# A minibinder against translation initiation factor eIF2B subunit alpha

Target, eIF2B subunit alpha: MRRGGAPRAVSVRPAAGSLAGPARGSACGVGTLGLHSPEGTMDNKELIQYFKSQMRGDPDMASAVAAIRTLLEFLKRDTGETIQGLRANLTSAIETLCGVDSSVAVSSGGELFLRFISLTSLEYSDYSKCKKIMIERGELFLRRISLSRNKIADLCHTFIKDGARILTHAYSRVVLRVLEAAVAAKKRFSVYITESQPDLSGKKMAKALCHLNVPVTVVLDAAVGYIMEKVDLVIVGAEGVVENGGIINKIGTNQMAVCAKAQNKPFYVVAESFKFVRLFPLNQQDVPDKFKYKADTLLKSVETGQDLKEEHPWVDYTAPSLITLLFTDLGVLTPSAVSDELIKLYL

Starting minibinder: GADARERYRRISRFFRRFAKSVLRNAEREGSKYAETFKESLEAFDRGNYDRAFKLLYDMEKETEDEDLKSIAFFLMYLIALIVVLKSR

Folding the sequences together gives this model.
């Protein structure tokens, strides 16, 4: 079930000012209907509360999707009268959401969303028409990205053969959806999952797979090299896909890719396109510290008075040369390929 | 900087290759949208990203073919990404 066309927000209809000025006589006149929160631009407190409510209402929703839903609502409620003002307000809203959720996907997704809805908006001289077009494009954007996991699953599950032994790392909702699709296609397979220190997110993945009646074995992170010869392929998620086709993901992902390469096992990555980030790391040091370290880690070192240096990153970088295929809602890519070629995109 | 220009060039090259493949397939199949893809690619080559984007948007709204809707959206997405990279 996808997003409802007529959310509690109305009416059939669209939003404030809603409705392009003459809205005073129609569904937007929510001021005339009194059906939901006050008409007018969302302030920072409302914005944050709306964002958090989206994720509470759907635990499976990615924070980037929640952010884009929030920005679309912000756009609908904005009372500004100029496109320049509207873009400035949206930029400020994106910054506010990034302050609450520092994930790379929220930042990059918000910027891309703003650009996507803004292209060609200056062709129209009438502000009302421009805003209506921006809202329509926002709805299109949201609809397509909301189906990203299903599209990736449709592309990727066909690469899982009956009897496959799969190794995965940490918890990824996209990997879970791929495996759900493989189960729905009546394939029998088994999964090895690393426990995924430090937060042990692999146990969460193992629990989810048990609900699907998939045989699962949890392994130590240090045992990736040990188990690699017993598996047929590796499938992992990504927290970010960087510009050279490499990925940023839960610490341990790079080690798994290295082990897979050494034993000639396919290393597949599944990631929604809104996780594409504007980074170009060449090594682990190039990954910004804000993604690698929790503020708590730095605070604990100071509080204990320990003189020891510790390197406890939460994510690592995996170079494109170690990735066999990257499955996205935009298509299947070979980030390790020498040439710019399409491998499988709706073909 | 220099890195942004390289990324811009790489994604622009990808767009061109993909759009040409789509155009050839549309021509082979006799699709009424072959001209739309051709005009969009020509606009893109001239740097008119707004027109390239608008042609794809209008097609996405008009067609009932989900494959064409997906292709149009993907090309629009690439154009938006290219514009973001260019503005750096």
């Amino acid at each position: 079930m996808r997003r409802g066309g007529a959310p509690r927000a109305v009416s059939v209809r669209p939003a404030a000012g809603s409705l392009a000025g003459p809205a005073r006589g129609s569904a937007c006149g929510v001021g005339t209907l009194g059906l939901h929160s006050p008409e007018g631009t969302m302030d920072n407190k409302e914005l944050i509360q709306y964002f958090k409510s989206q994720m509470r209402g759907d635990p499976d929703m990615a924070s980037a999707v929640a952010a884009i839903r929030t920005l679309l609502e912000f756009l609908k409620r904005d009372t500004g009268e100029t496109i320049q003002g509207l873009r400035a307000n949206l930029t400020s809203a994106i910054e506010t959401l990034c302050g609450v959720d520092s994930s790379v996907a929220v930042s990059s997704g918000g910027e891309l969303f703003l650009r996507f809805i803004s292209l060609t908006s200056l062709e129209y001289s009438d502000y009302s028409k421009c805003k209506k077009i921006m809202i329509e494009r926002g709805e299109l954007f949201l609809r397509r990205i909301s189906l990203s996991r299903n599209k990736i699953a449709d592309l990727c599950h066909t690469f899982i053969k009956d009897g496959a032994r799969i190794l995965t790392h940490a918890y990824s909702r996209v990997v879970l959806r791929v495996l759900e699709a493989a189960v729905a296609a009546k394939k029998r397979f088994s999964v090895y999952i690393t426990e995924s220190q430090p937060d042990l997110s692999g146990k969460k993945m193992a629990k989810a797979l048990c609900h699907l009646n998939v045989p699962v074995t949890v392994v130590l992170d240090a045992a990736v090299g040990y188990i690699m010869e017993k598996v047929d392929l590796v499938i992992v998620g990504a927290e970010g896909v960087v510009e050279n086709g490499g990925i940023i993901n839960k610490i341990g992902t790079n080690q798994m890719a290295v082990c897979a390469k050494a034993q000639n096992k396919p290393f597949y990555v599944v990631a929604e396109s809104f996780k594409f980030v504007r980074l170009f790391p060449l090594n682990q040091q190039d990954v910004p510290d804000k993604f690698k370290y929790k503020a708590d880690t730095l605070l604990k070192s100071v509080e204990t008075g320990q003189d020891l240096k510790e390197e406890h990153p939460w994510v690592d970088y995996t170079a494109p040369s170690l990735i066999t295929l990257l499955f996205t809602d935009l298509g299947v890519l070979t980030p390790s390929a020498v040439s710019d070629e399409l491998i499988k995109l709706y073909l | 900087g220099a890195d942004a220009r390289e990324r811009y060039r790489r994604i622009s090259r990808f767009f061109r290759r993909f759009a040409k493949s789509v155009l050839r397939n549309a021509e082979r199949e006799g699709s009424k949208y072959a001209e739309t893809f051709k005009e969009s690619l020509e606009a893109f080559d001239r740097g008119n990203y707004d027109r390239a984007f608008k042609l794809l948007y209008d097609m996405e709204k008009e067609t009932e073919d989900e494959d064409l809707k997906s292709i149009a959206f993907f090309l629009m997405y690439l154009i938006a990404l290219i514009v973001v990279l260019k503005s750096r």

Every structure and effect described here comes from computational prediction, not from measurement.

## Around target F116, R115 and R144

The first mutant was R17H/F53R/E60F/A80W. Binder R17 had hydrogen-bonded to the backbone of target D340, F53 had rested against target F116, L119 and R137, E60 against target L140, and A80 against target F116. Following these changes, the complex showed greatly impaired predicted binding, and the starting sequence remained the working design. The mutant could not be placed reliably on the target. A buried charge at 53 or excess bulk at 80 could have spoiled the fit around target F116, but neither was tried alone.

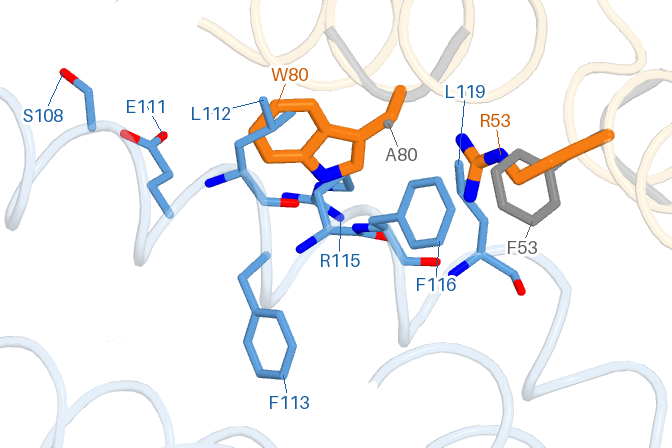
Binder A80W and F53R, laid onto the earlier pose near target L112, R115, F116 and L119, with old side chains gray, new ones orange and target residues blue. Throughout, dashed lines are the polar contacts of just the one model drawn; a bond that most other predictions lack is treated as absent in the text.

S87D changed a serine at the end of binder helix 4 that had only grazed target R115. Predicted binding was enhanced, and this mutant became the working design. D87 formed a salt bridge with R115, while binder R10 gained contact with target D340 and binder S70 lost its hydrogen bond to target R144. Pairing a carboxylate with the arginine probably helped in this setting, though the adjustments elsewhere may also have mattered.

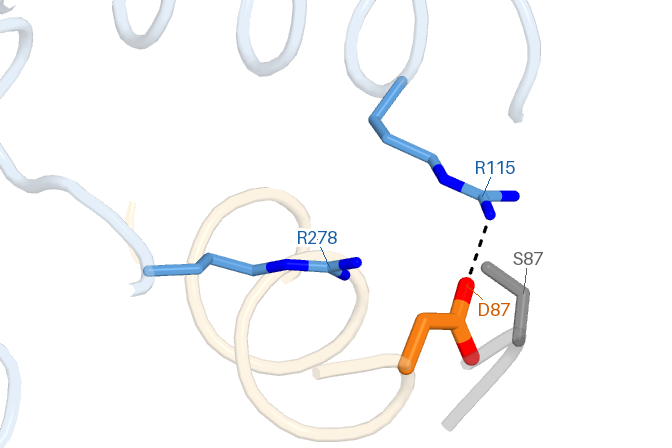
Binder S87D with target R115 and R278.

In Y49F/E66T/I71L, binder Y49 had brushed target L119, E66 had formed a salt bridge with target R144, and I71 had made no lasting contact. The combination sharply weakened predicted binding and was dropped. None of the new side chains engaged the target steadily. The binder shifted, losing the salt bridge from its R13 to target D340 and the contact from its V84 to target E111. Removing the charge at 66 may have contributed, but the effect could not be assigned to one change.

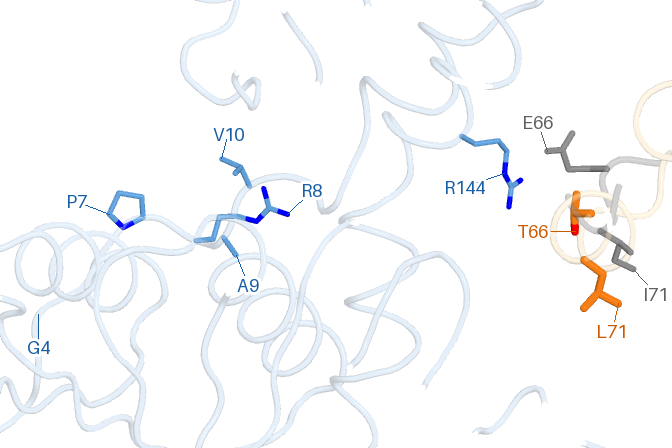
Binder E66T and I71L with target R144 and the target's N-terminal G4, P7, R8, A9 and V10.

## Helix 1 and the patch near target L140

A4N/R10N/N25E/E60V came next. Binder A4 had lightly touched target E243 and F280, R10 had lain against target D340, and N25 had no stable partner. Binder E60 had both contacted target L140 and paired with target R144. The modelled complex showed impaired binding, so the working design stood. N10 only skimmed target A337, S339 and D340, and the other new residues made no steady contact. The binder moved, and its F14 and Y57 left target L342 and L140, respectively. Loosened packing around L140 was one possible cause.

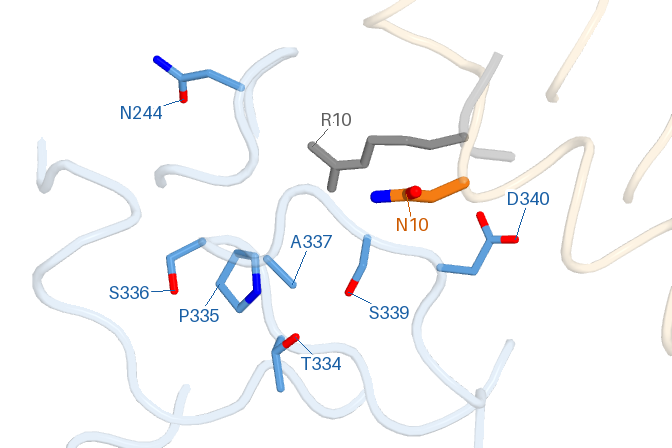
Binder R10N with target N244, A337, S339 and D340.

In R7Y/F53Y/E60Q/D65E, binder R7 had leaned on target E243, F53 on target F116, L119 and R137, and E60 on target L140 while pairing with target R144. Binder D65 had no regular contact. Following these changes, predicted binding was essentially unaltered, and the mutant was not kept. Y7 settled against target residues including V241, F276 and L333. Y53 preserved the old ring's contacts and added a hydrogen bond to the backbone of target F116. However, Q60 hardly reached L140, and in the shifted pose binder E66 also lost R144. Gains and losses may have cancelled.

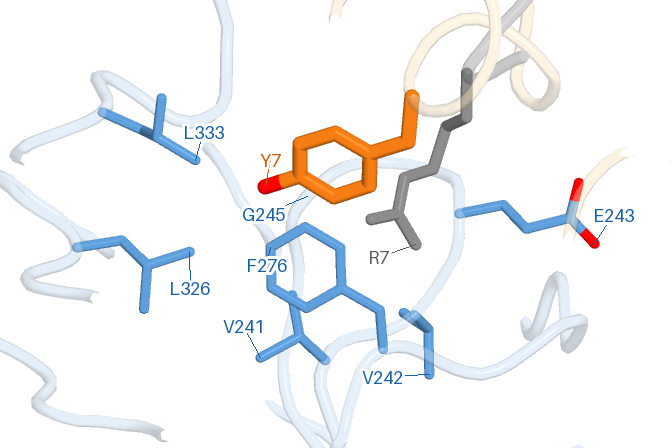
Binder R7Y with target V241, V242, E243, G245, F276 and L333.

R10N was then made alone, replacing the binder arginine that lay against target D340. It had no appreciable effect on predicted binding and was not adopted. N10 found no steady partner, the pose moved, and binder R13 lost its salt bridge to D340. These contacts therefore seemed dispensable, and the decline with A4N/R10N/N25E/E60V probably required at least one of the other changes.

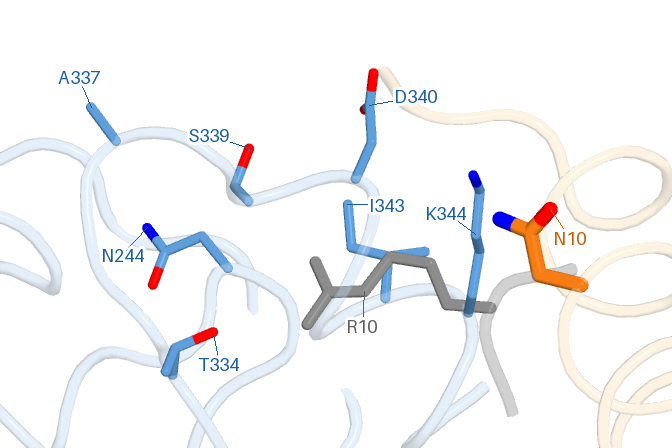
Binder R10N with target A337, S339, D340 and I343.

## The aromatic positions and their neighbors

In R17Y/K61F/E66W/F73L, binder R17 had by then no steady contact, while K61 and E66 had formed salt bridges with target E136 and R144, respectively. Binder F73 had nestled among target F116, L140, F141 and R144. The complex showed severely impaired predicted binding, and the mutant was discarded. No dependable binding arrangement emerged. Shrinking a central aromatic residue while removing the nearby charge pairs plausibly cost both shape and electrostatic complementarity.

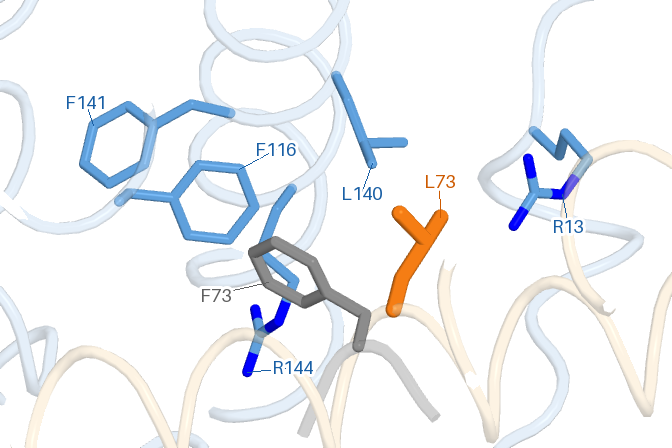
Binder F73L with target F116, L140, F141 and R144.

D3E/F14L/K61F changed binder D3, which had grazed target F280, binder F14, which had sat against target L342 and L345, and binder K61, the partner of target E136. Predicted binding was reduced, leaving the working design in place. E3 made fuller contact with F280, but L14 merely brushed target D340 and F61 had no lasting contact. Leucine may have been too small to reach the hydrophobic patch, and phenylalanine could not replace lysine's charge.

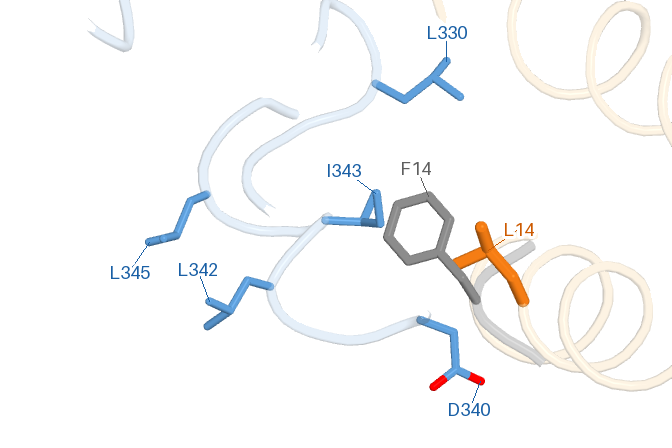
Binder F14L with target L330, D340, L342, I343 and L345.

In R10L/R28L/F53L, binder R10 had contacted target D340, R28 had no steady partner, and F53 had covered target F116, L119 and R137. These changes greatly weakened predicted binding and were set aside. L10 scarcely met D340, L28 made no stable contact, and L53 only skimmed target R115 and R137. The binder shifted, making new contacts with target T120, E123 and Y124 but losing others at target E243, R144 and R278. Since mutants containing R10N or F53Y could be tolerated, loss of the ring at 53 was the leading suspect.

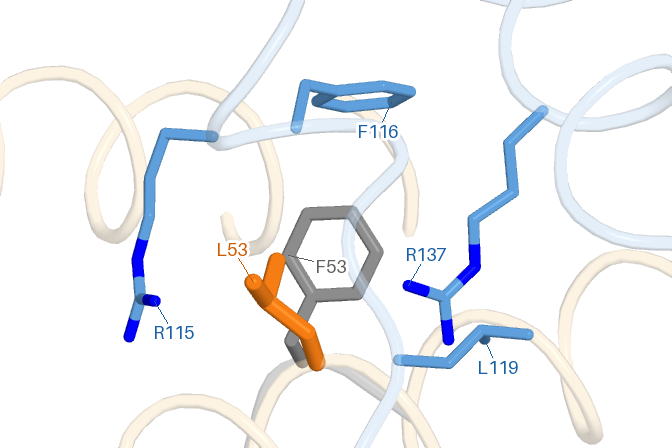
Binder F53L with target R115, F116, L119 and R137.

## Target T120 and the C-terminal tail

In E29R/D50E/S70T, binder E29 had made no steady contact, D50 had brushed target L119 and T120, and S70 had just reached target R144 and K151. Following these changes, the complex showed improved predicted binding, and the mutant became the working design. R29 lay against target L347, E50 rested on T120, and T70 hydrogen-bonded to R144 and K151. The pose shifted, with binder R10 leaving target D340 to pair with target E243. Longer reach at 29 and 50 and a better-placed hydroxyl at 70 could each have helped.

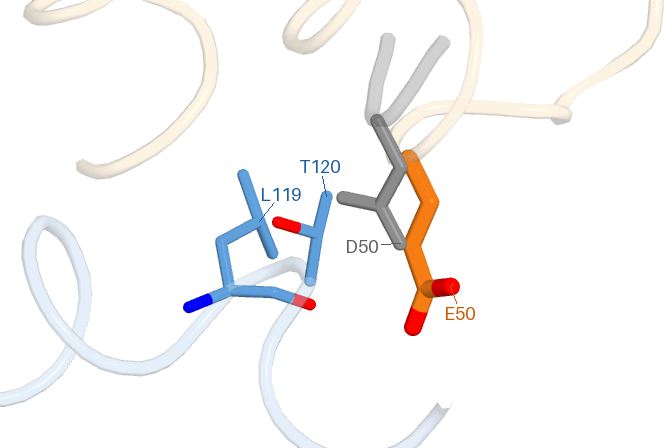
Binder D50E with target L119 and T120.

S21N/D67N/I71V followed. Binder S21 had lightly touched target L342, while D67 and I71 had rested against target Y346 and L347, respectively. Predicted binding was about the same, and the working design was retained. N21 grazed target E341, N67 stayed on Y346, and V71 only brushed target L330. The contact with Y346 apparently did not need a negative charge.

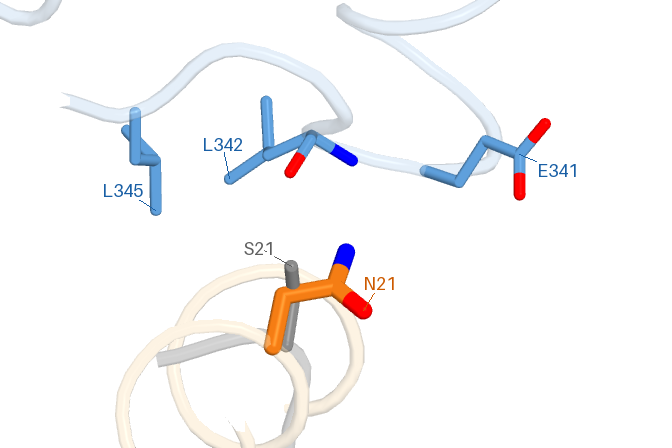
Binder S21N with target E341, L342 and L345.

## Target F274, R137 and R115

In F14L/Y77L/V84K, binder F14 had contacted target V277, and V84 had met target E111 and R115. Binder Y77 had fitted against target L112, F141 and F274, hydrogen-bonding to the F274 backbone and to target R278. The changes weakened predicted binding and were not carried forward. L14 hardly reached target V338, and K84 had no steady contact. L77 still occupied the hydrophobic site but could not make tyrosine's hydrogen bonds. Reduced aromatic packing, lost hydrogen bonding and a lysine placed near R115 were all plausible costs.

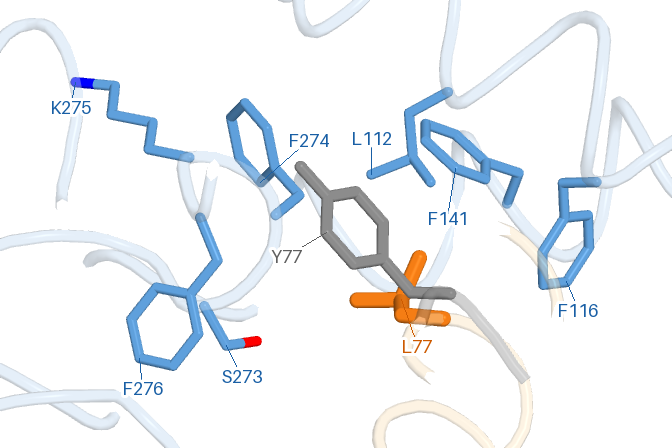
Binder Y77L with target L112, F116, F141, S273 and F274.

In D3E/I11V/Y57E/D67N, binder D3 had no stable partner, I11 had touched target V277 and F280, Y57 had lain across target R137 and L140, and D67 had contacted target Y346. The complex showed improved predicted binding, making this the working design. E57 formed a salt bridge with R137, and binder K61 paired again with target E136. V11 kept V277, N67 kept Y346, and E3 stayed unengaged. The charge pairs along helix 3 offered the likeliest explanation, although Y57E was never tried alone.

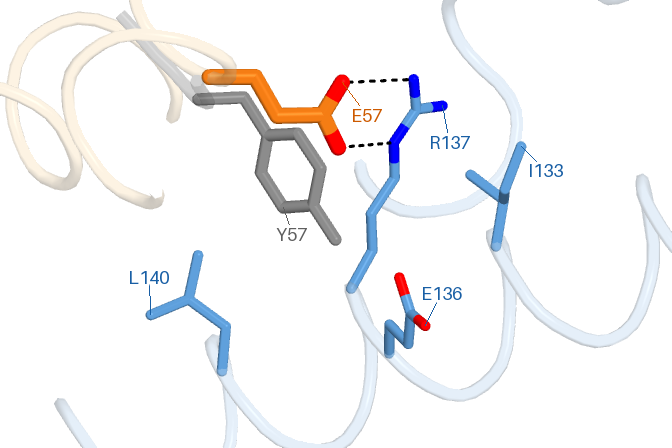
Binder Y57E with target I133, E136, R137 and L140.

D87S restored the original serine in place of the binder aspartate paired with target R115. Predicted binding was essentially unaltered, and D87 stayed. S87 made only glancing contact with R115, while binder F18 and N67 lost target L342 and Y346, respectively. A change that helped earlier could thus be undone at little cost, perhaps because the interface had gained support elsewhere.

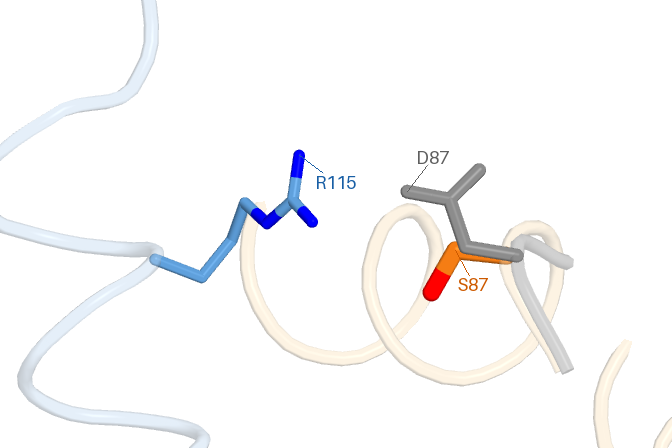
Binder D87S with target R115.

## What the target asks of a binder

The best design carried D3E/I11V/E29R/D50E/Y57E/D67N/S70T/S87D. It had a confidently modelled interface and was predicted to bind far better than the start.

Final minibinder: GAEARERYRRVSRFFRRFAKSVLRNAERRGSKYAETFKESLEAFDRGNYERAFKLLEDMEKETEDENLKTIAFFLMYLIALIVVLKDR

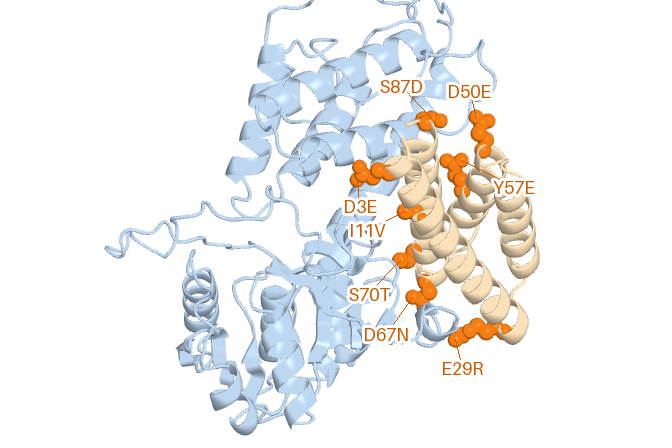
The final complex, with the target pale blue, the binder pale orange and side chains that differ from the start as orange spheres.

The predictions favor an aromatic core. Binder F53 and F73 covered the surface around target F116, Y77 combined packing with a hydrogen bond at target F274, and F14, F18 and F74 met the patch around target F276, L330 and L342. Every mutant with leucine at 14, 53, 73 or 77 fared worse, although each carried other changes. Tyrosine appeared acceptable at 53, and the best design kept small nonpolar residues at 80 and 84.

Around that core, the predictions favor matched polar groups: binder E57 for target R137, K61 for target E136, E66 for target R144, and T70 for target R144 and K151. Binder D87 suited target R115, but its value depended on the rest of the design, and R10 proved replaceable when tried alone. The predictions argue against combinations that shrink the core's rings, crowd position 80, or put hydrophobic side chains in place of the charges at 60, 61 and 66.